The target was acyl carrier protein 3 from Ralstonia nicotianae.

Target sequence: MSNPTVLDQIRHIIAQALDKPVETIHAEQSFRRDLGADSLDSVEIVMAIEDQFAVEFDEDSTAAVDTVQDLVTYIEAALASRGAQTA

Starting antibody Fv, numbered sequentially along each chain: VH: QVQLVQSGGGLVQPGGSLRVSCAASGFTFTNYAMDWVRQAPGKGFEWVGRSNNFLKNFTTEYAASVRGRFTISRHTSEDLLYLELNTVKTEDTAVYFCARGGWTHFTILLRDYALDIWGQGTMVTVSS VL: DIQMTQSPSSVSASVGDRVIITCRASQGIDDELAWYQQKPGRAPRLLIYDASKLQSGVPSRFSGRGSGTEFTLTINSLQPEDFATYYCQQSAETYATFGGGTKVEIK

Structure prediction before any mutation:
């Protein structure tokens, strides 16, 4: 059995936070422009991701994030740099 | 403390080439999209192109009017943004600005593409 | 591409006047619109982002309104330093599209 991808896990977090079907959440979507996230949604998504992946966001490094794929790329890089911690 | 300082520019003949530079300081350069915008004398602004941030591998986008002739690049370890103007035409005469875009003002995931920091501008004159 | 139409092209006003500048998008852009001030020989300065949010350090006499396709910049009680050219810009797409500008001149 393969583990769910980071994308799949993030899509589920977003779907739950935004109360949307997971199949409507796609990698190319902007949180703001396409998914319609507001500031409370952003906080909820960030907190759920920090819990799920055992990471801590800082505002400077996350300033780069606009789309779902951007967030996935950020988290994958964070997990790779901390490989021992995710094992 | 956050600033963009430009250099280069000057006079170039039609068909020639030159490079303008933009030095970033006071922020994490690779986290931001960086734009080039030009203003012809007495005119409004025309977007020239963008270097995307590190999450998009610094991919570039260009306005149709310059695609194939201009190149945007970065020297990421030196916090330098470049615009190379090749095969220039008289209609390329303008002040060229570098600008920072694609930032989140307060809330991590709510990206805005407004241009919040601008360089001082560099004049490029294309004349025979 | 999204086109931005700005009006008027110029306005003559006195210190203390209220000035209203209008910007219209060729398609809906929600609230993703920025306003800039430019003085001669200078770089533009961001005044307003997200249609109505004031950039840090910008005086509160500047305000923005609008959503969808129609937006306004209002300068309440014009000051001597406000005589400049003002531009709108759609911030909804990665490419930037600017309005043609509004020159605010002393009467």
């Amino acid at each position: 059995m393969s583990n769910p991808t980071v994308l799949d896990q993030i899509r589920h977090i977003i779907a739950q936070a935004l109360d949307k079907p997971v199949e409507t959440i796609h990698a190319e979507q902007s949180f703001r422009r396409d998914l319609g996230a507001d500031s409370l949604d952003s906080v909820e998504i960030v907190m759920a991701i920090e819990d799920q992946f055992a990471v801590e966001f800082d505002e400077d490094s996350t300033a780069a994030v606009d789309t779902v794929q951007d967030l996935v790329t950020y988290i994958e890089a964070a997990l790779a740099s901390r490989g021992a911690q995710t094992a | 403390q956050v600033q963009l300082v430009q250099s280069g520019g000057g006079l170039v003949q039609p068909g020639g080439s030159l490079r303008v530079s933009c030095a970033a300081s006071g922020f994490t350069f690779t986290n931001y999209a960086m734009d080039w915008v030009r203003q012809a004398p007495g005119k409004g602004f025309e977007w020239v192109g963008r270097s995307n941030n590190f999450l998009k591998n610094f991919t570039t986008e260009y306005a149709a009017s310059v695609r194939g002739r201009f190149t945007i690049s970065r020297h990421t370890s030196e916090d330098l943004l470049y615009l190379e103007l090749n095969t220039v035409k008289t209609e390329d005469t303008a002040v060229y600005f570098c600008a920072r875009g694609g930032w989140t003002h307060f809330t991590i995931l709510l990206r805005d593409y407004a241009l919040d920091i601008w360089g001082q501008g560099t004049m490029v004159t294309v004349s025979s | 591409d999204i086109q931005m139409t700005q009006s008027p092209s110029s306005v003559s006003a006195s210190v203390g006047d209220r000035v209203i500048i209008t910007c219209r998008a060729s398609q809906g852009i929600d609230d993703e619109l920025a306003w800039y001030q430019q003085k001669p020989g200078r770089a533009p300065r961001l005044l307003i982002y997200d249609a109505s949010k004031l950039q840090s350090g910008v005086p509160s006499r500047f305000s923005g309104r609008g959503s969808g396709t129609e937006f306004t910049l209002t300068i309440n009680s014009l000051q001597p330093e406000d005589f400049a050219t003002y531009y709108c810009q759609q911030s909804a797409e990665t490419y930037a599209t600017f309005g043609g500008g509004t020159k605010v001149e002393i009467k």

Every structure and outcome here came from computational prediction, and none was measured at the bench.

## Candidate 1

We began with heavy L109K, putting a charge in place of a leucine in CDR-H3. The starting design, our first baseline, could not be placed reliably on the target, so we had no contacts for that leucine.

The mutation made for a worse predicted binder. The lysine variant could not be placed either, leaving the drop unexplained.

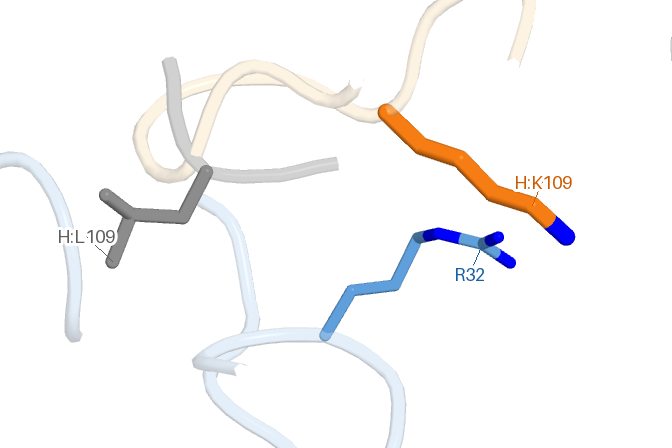
Heavy L109K and target Arg32, with the old binder laid onto the new pose, the old side chain gray, the new one orange and target residues blue. Here and below, any dashes link polar atoms that lie close in one sampled model; the text goes by what most predictions agree on, which may be fewer bonds.

## Candidate 2

Heavy N53F and L55K in CDR-H2 came with heavy D112Y in CDR-H3, adding aromatic rings and shifting the charge toward positive. None of the old residues had a known partner.

The complex was predicted to form less readily. Its pose stayed uncertain, and no single mutation could be blamed.

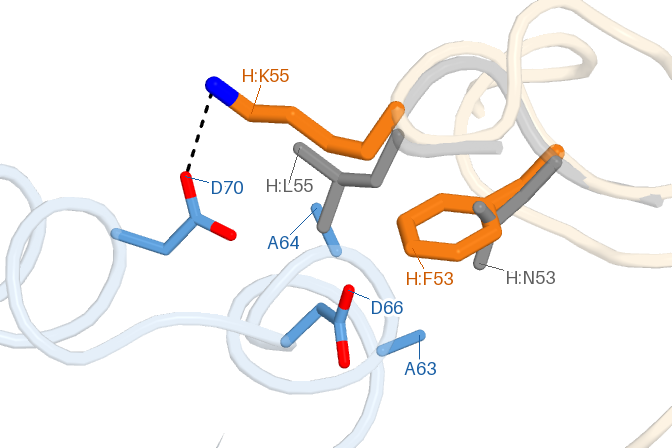
Heavy L55K and N53F with target Ala63, Ala64, Asp66 and Asp70, the old binder laid onto the new pose.

## Candidate 3

Heavy Y32N removed a ring from CDR-H1, while heavy L109A trimmed the leucine to a methyl group. What either had touched was unknown.

The computed call was weaker binding than the baseline's. Losing hydrophobic surface may have mattered, but there was no dependable structure to check.

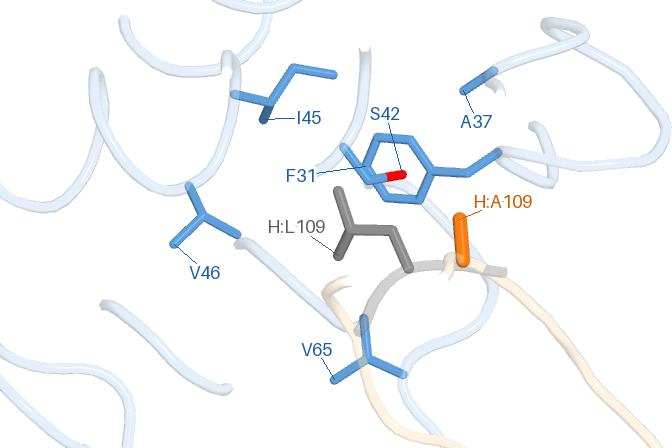
Heavy L109A with target Phe31, Ala37, Ser42, Ile45, Val46 and Val65.

## Candidate 4

Heavy L109T, L110N and Y113N exchanged bulky CDR-H3 side chains, all without assigned contacts, for smaller polar ones.

For this variant, expected binding was weaker than the baseline's. The pose remained unresolved, so we could only suspect that the loop needed some of its greasy character.

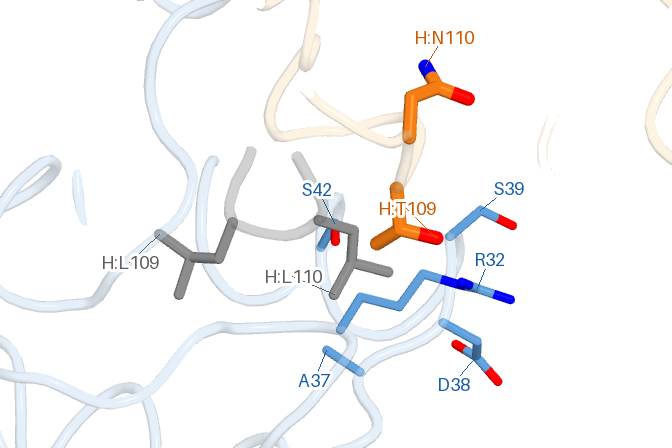
Heavy L109T and L110N with target Arg32, Ala37, Asp38, Ser39 and Ser42, the old binder laid onto the new pose.

## Candidate 5

Heavy Y32E put an acid in CDR-H1, while heavy T107I and I108V reshuffled the branched side chains of CDR-H3. The original residues had no established contacts.

This binder was predicted to engage the target less readily. No trustworthy pose emerged to say why.

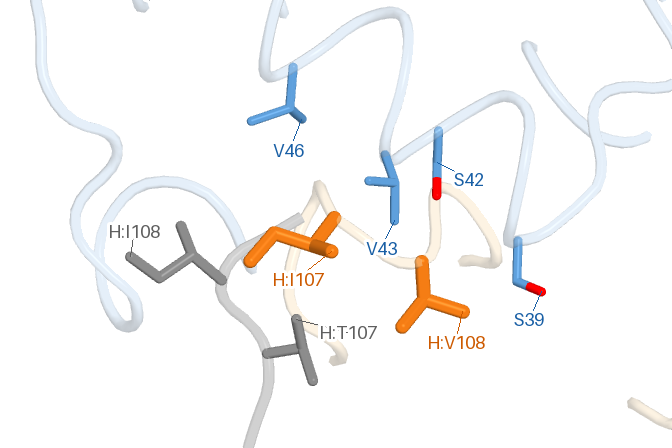
Heavy T107I and I108V with target Ser39, Ser42, Val43 and Val46, the old binder laid onto the new pose.

## Candidate 6

Heavy L110F kept a CDR-H3 position hydrophobic but made it larger and flatter. The leucine's partners were unknown.

The modelled association seemed to deteriorate. With the pose still unsettled, we could not tell whether the ring was crowding anything.

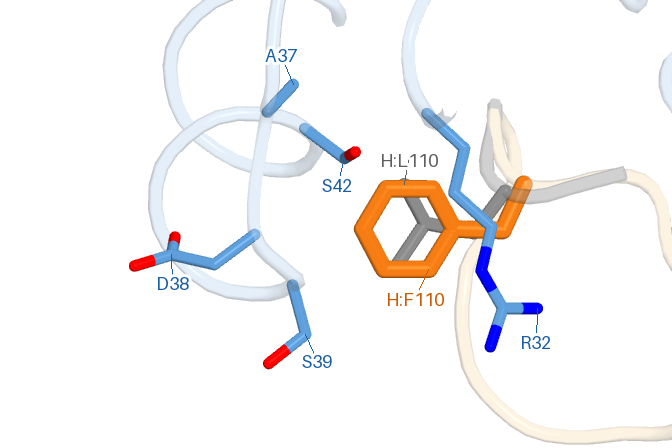
Heavy L110F with target Arg32, Ala37, Asp38, Ser39 and Ser42.

## Candidate 7

Heavy G102N gave a flexible CDR-H3 glycine a side chain, and light A92E added an acid to CDR-L3. Neither original had a defined place against the target.

Together they made for a worse predicted binder, again with no reliable contacts to explain it.

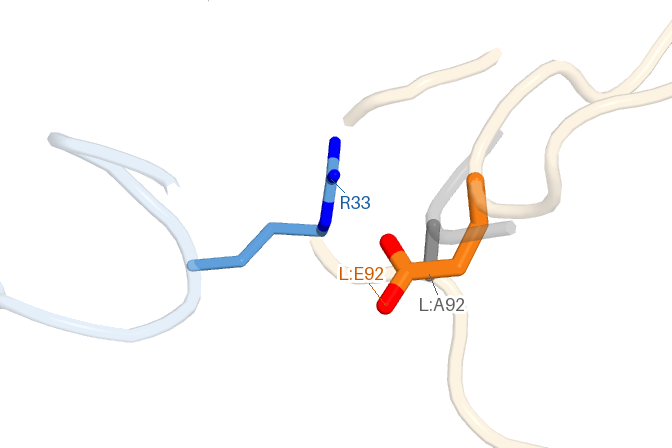
Light A92E with target Arg33.

## Candidate 8

Heavy L109P replaced the leucine, whose contacts were still unknown, with a ring that restricts the backbone.

The complex was expected to form less readily, and its geometry stayed uncertain. Lysine, alanine, threonine and proline had now all appeared here in poorer candidates, suggesting that the leucine itself was useful.

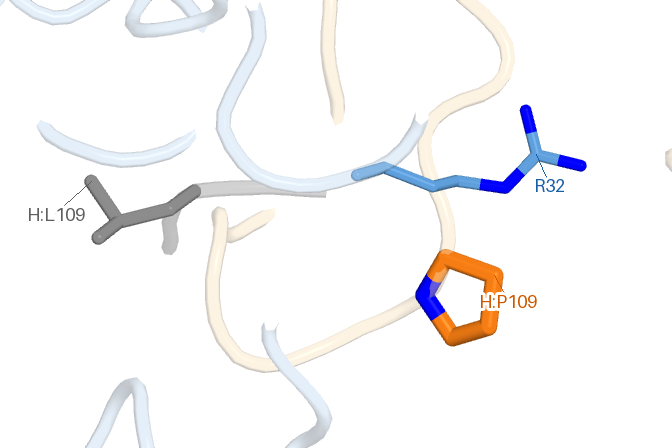
Heavy L109P with target Arg32, the old binder laid onto the new pose.

## Candidate 9

Heavy Y32D made CDR-H1 more acidic, while heavy T107V removed a hydroxyl from CDR-H3 and heavy L110A shortened a leucine. We had no contacts for the old residues.

Computed binding weakened relative to the baseline. Without a credible pose, the cause stayed open.

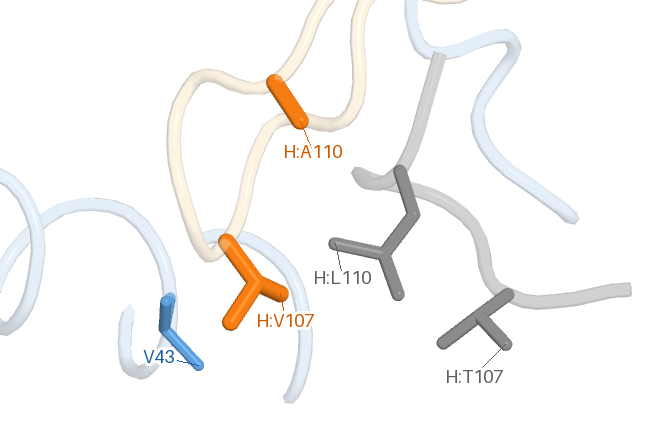
Heavy L110A and T107V with target Val43, the old binder laid onto the new pose.

## Candidate 10

Heavy L55Y brought a ring into CDR-H2. Light E32D in CDR-L1 and light D50E in CDR-L2 kept their charges but altered their reach. None of the originals had identifiable partners.

We expected weaker binding from this variant than from the baseline. It too lacked a dependable pose that might explain the result.

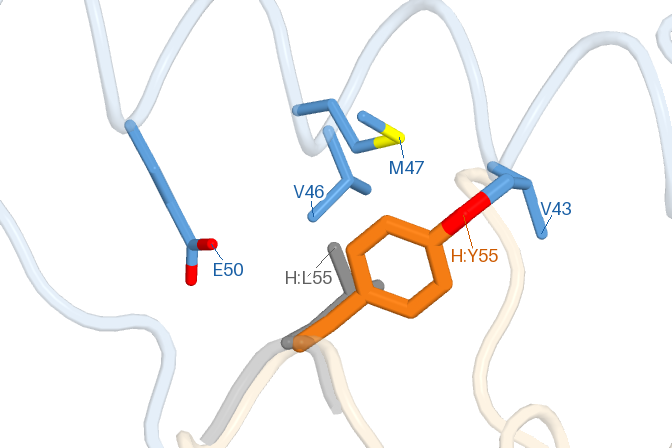
Heavy L55Y with target Val43, Val46, Met47 and Glu50, the old binder laid onto the new pose.

## Candidate 11

Heavy R111T exchanged a long, positive CDR-H3 side chain, with no assigned contacts, for a short one bearing a hydroxyl.

The binder was now predicted to bind more readily, and it became the baseline. A pose could finally be read: heavy Thr111 hydrogen-bonded to the backbone of target Val65 and rested against target Asp66. Threonine probably suited this loop because it could reach the backbone from close range, where an arginine may have been too bulky.

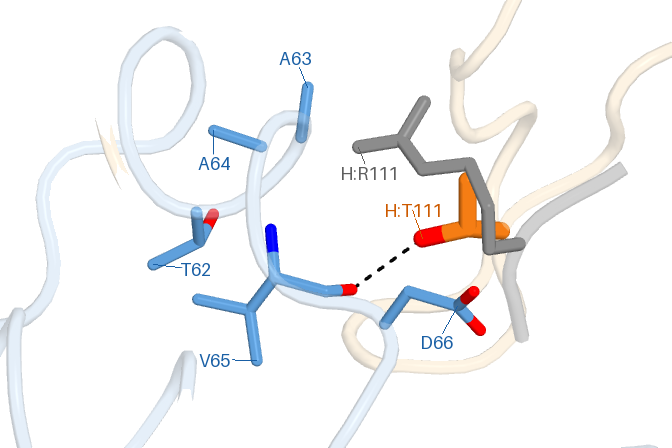
Heavy R111T with target Thr62, Ala63, Ala64, Val65 and Asp66.

## Candidate 12

On that baseline came heavy Y32M, heavy L55H and light A92D. Heavy Tyr32 had grazed target Asp60, and light Ala92 had brushed target Arg33. Heavy Leu55 had nestled against target Ala64, Val65, Asp70, Thr73 and Tyr74.

The modelled association deteriorated sharply, and the pose became unreliable again. Polar histidine in the leucine's largely nonpolar niche was the natural suspect, though the other mutations could have contributed.

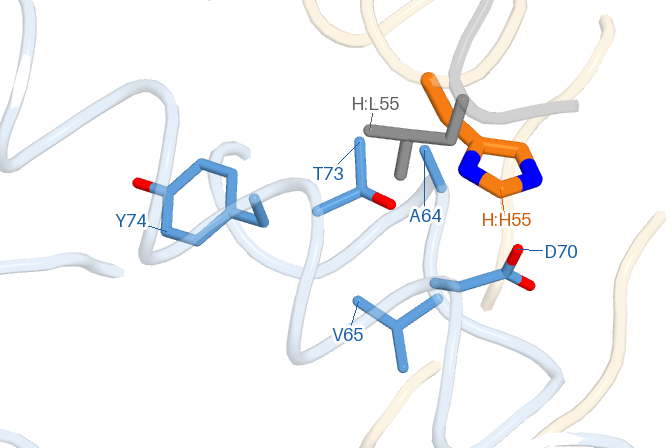
Heavy L55H with target Ala64, Val65, Asp70, Thr73 and Tyr74.

## Candidate 13

Here heavy L55H came with heavy G102W and T107S. Heavy Leu55 had occupied that same niche, heavy Gly102 had just reached target Ala63, and heavy Thr107 had leaned on target Ser39.

These made for a much worse predicted binder, with no clear pose. The shared histidine strengthened our suspicion without proving it, since replacing glycine with tryptophan could also have disrupted CDR-H3.

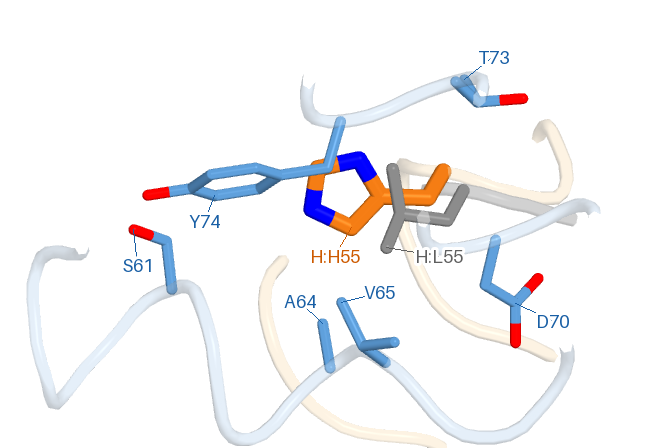
Heavy L55H with target Ser61, Ala64, Val65, Asp70, Thr73 and Tyr74, the variant laid onto the earlier design's pose.

## Candidate 14

Heavy D112N and Y113F were combined with light S91T in CDR-L3. Heavy Asp112 had formed a salt bridge with target Arg32. Heavy Tyr113 had lain against target Asp66 and hydrogen-bonded to it, while light Ser91 had skimmed target Arg33.

The complex was predicted to form more readily, and all three mutations entered the baseline. Yet heavy Asn112 only grazed target Arg32, heavy Phe113 kept its packing without the hydrogen bond, and light Thr91 had no consistent partner.

Elsewhere, heavy Asn31 moved its hydrogen bond from the backbone of target Asp60 to that of Ser61, and both it and heavy Phe54 settled against target Ala63. Heavy Thr28 lost its bond to target Asp60, and heavy Leu55 left target Ala64. Perhaps this reseating outweighed the lost polar bonds, but no single mutation could take the credit.

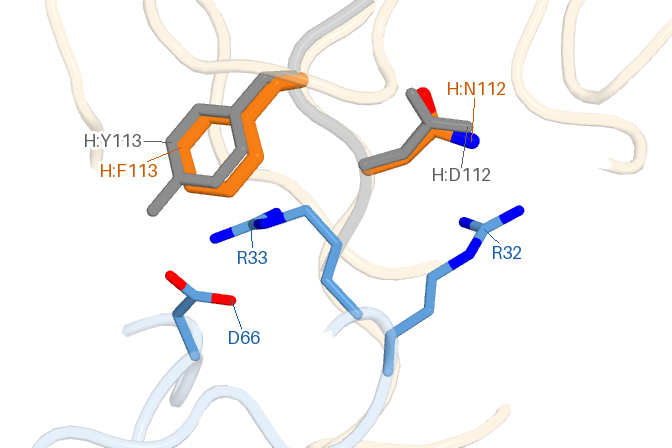
Heavy Y113F and D112N with target Arg32, Arg33 and Asp66.

## Candidate 15

Heavy N112T came with light A92W. Heavy Asn112 had made only glancing contact with target Arg32, as had light Ala92 with target Arg33.

Computed binding improved, and this became the baseline. Heavy Thr112 stayed peripheral, but light Trp92 now lay against target Arg33, and the backbone of heavy Thr111 gained a hydrogen bond to target Arg32. In exchange, heavy Thr107 left target Ser42, while heavy Ile108 lost target Thr62 and a backbone hydrogen bond with target Val65.

A broad indole is a good partner for arginine, so the tryptophan plausibly helped, although it was never tested alone.

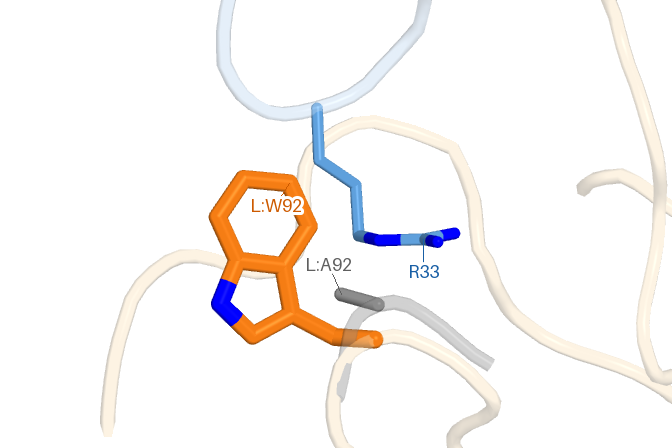
Light A92W with target Arg33.

## Candidate 16

Heavy L55I kept the side chain's size and hydrophobicity but moved its branch toward the backbone. The leucine had been touching target Ala63, Val65, Asp70, Thr73 and Tyr74.

Expected binding was far weaker than the baseline's. Isoleucine kept the other partners but lost target Val65. Heavy Ile108 also lost its packing against Val65, as did heavy Lys56 against target Asp70 and heavy Thr111 against target Asp66. Shape therefore seemed crucial: the earlier branch probably fitted the niche poorly and loosened both CDR-H2 and CDR-H3.

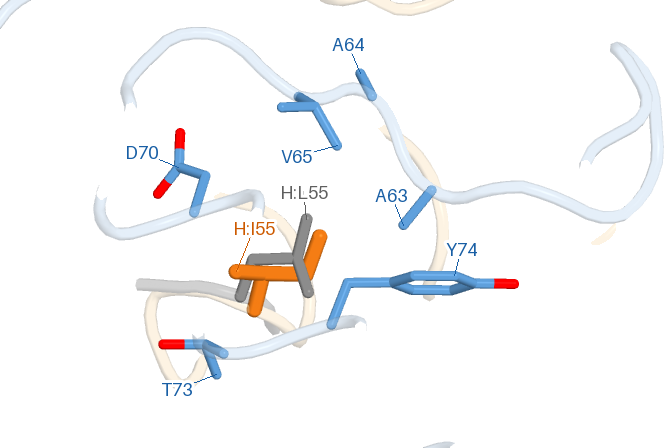
Heavy L55I with target Ala63, Ala64, Val65, Asp70, Thr73 and Tyr74.

## Candidate 17

Heavy F106Y added a hydroxyl to a CDR-H3 ring that had only brushed target Glu59.

The binder was predicted to bind about as before, so the baseline stayed. Tyrosine made the same faint contact, and heavy Ile108 regained target Thr62. The ring probably sat too far toward the edge for a hydroxyl to matter.

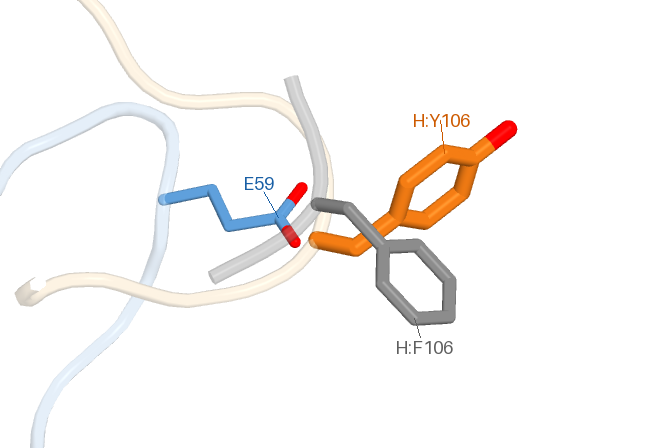
Heavy F106Y with target Glu59.

## Candidate 18

Heavy L55I and F106Y were then applied together. In the baseline, heavy Leu55 had touched target Ala63, Val65, Asp70, Thr73 and Tyr74, while heavy Phe106 had grazed target Glu59.

The modelled association seemed to deteriorate, and the pair was dropped. Heavy Ile55 missed target Val65 and Tyr74, and heavy Tyr106 had no stable partner. Heavy Thr111 again lost its packing on target Asp66, though heavy Ile108 picked up target Thr62. The single mutations pointed to isoleucine as the likely cause, but the contacts did not explain why the drop was smaller this time.

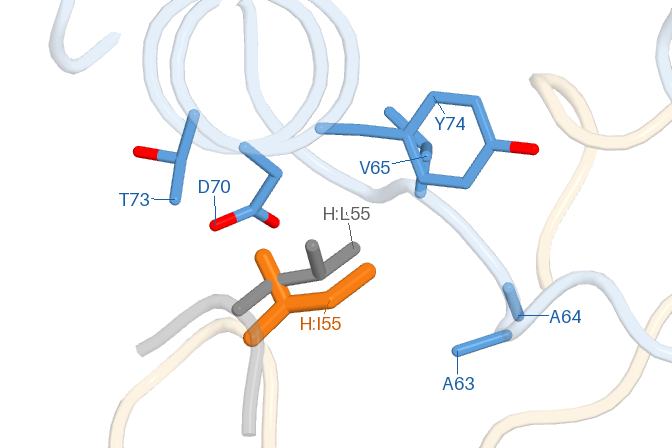
Heavy L55I with target Ala63, Ala64, Val65, Asp70, Thr73 and Tyr74.

## What the predictions favored

The best design was candidate 15, carrying heavy R111T, D112T and Y113F with light S91T and A92W relative to the start. Its predicted binding was far better than the starting design's, though its interface was modelled with only moderate confidence.

Final sequence: VH: QVQLVQSGGGLVQPGGSLRVSCAASGFTFTNYAMDWVRQAPGKGFEWVGRSNNFLKNFTTEYAASVRGRFTISRHTSEDLLYLELNTVKTEDTAVYFCARGGWTHFTILLTTFALDIWGQGTMVTVSS VL: DIQMTQSPSSVSASVGDRVIITCRASQGIDDELAWYQQKPGRAPRLLIYDASKLQSGVPSRFSGRGSGTEFTLTINSLQPEDFATYYCQQTWETYATFGGGTKVEIK

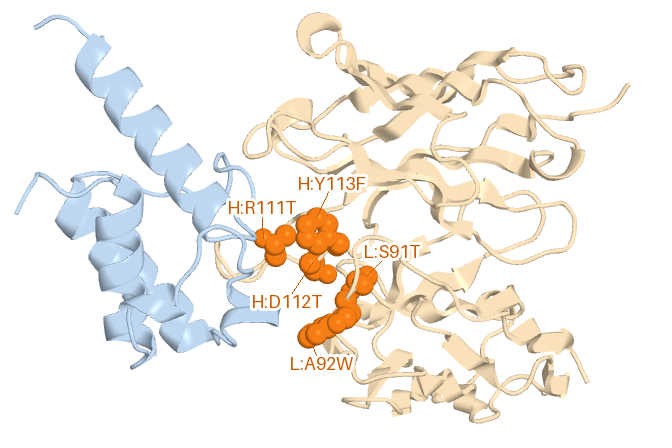
The whole final complex, with the target pale blue, the binder pale orange and side chains that differ from the start as orange spheres.

The predictions favored aliphatic side chains on the target's hydrophobic surface. Heavy Leu109 met target Phe31, Ser42, Ile45, Val46 and Val65, heavy Ile108 met Phe57 and Val65, and heavy Leu110 covered Arg32 and Ala37 through Ser39. Heavy position 55 called specifically for leucine, between target Val65 and Tyr74, with heavy Lys56 forming a salt bridge to target Asp70 beside it.

Along the target's loop from Ser61 to Asp66, they favored small polar residues that reached the backbone: heavy Asn31 to Ser61, heavy Asn53 to Ala64 and heavy Thr111 to Val65. Heavy Phe54 and Phe113 supplied rings against target Ala63 and Asp66.

At the target's arginines, the favored design offered acids and an aromatic face. Light Asp31, Glu32 and Asp50 formed salt bridges with Arg32, while light Glu32 and Trp92 engaged Arg33. An acid at heavy position 112 appeared dispensable.

The predictions argued against arginine at heavy position 111 and against replacing heavy Leu55, even with its isomer. More tentatively, since those candidates had no reliable pose, they also argued against shrinking heavy Leu109, making it polar, or replacing heavy Leu110.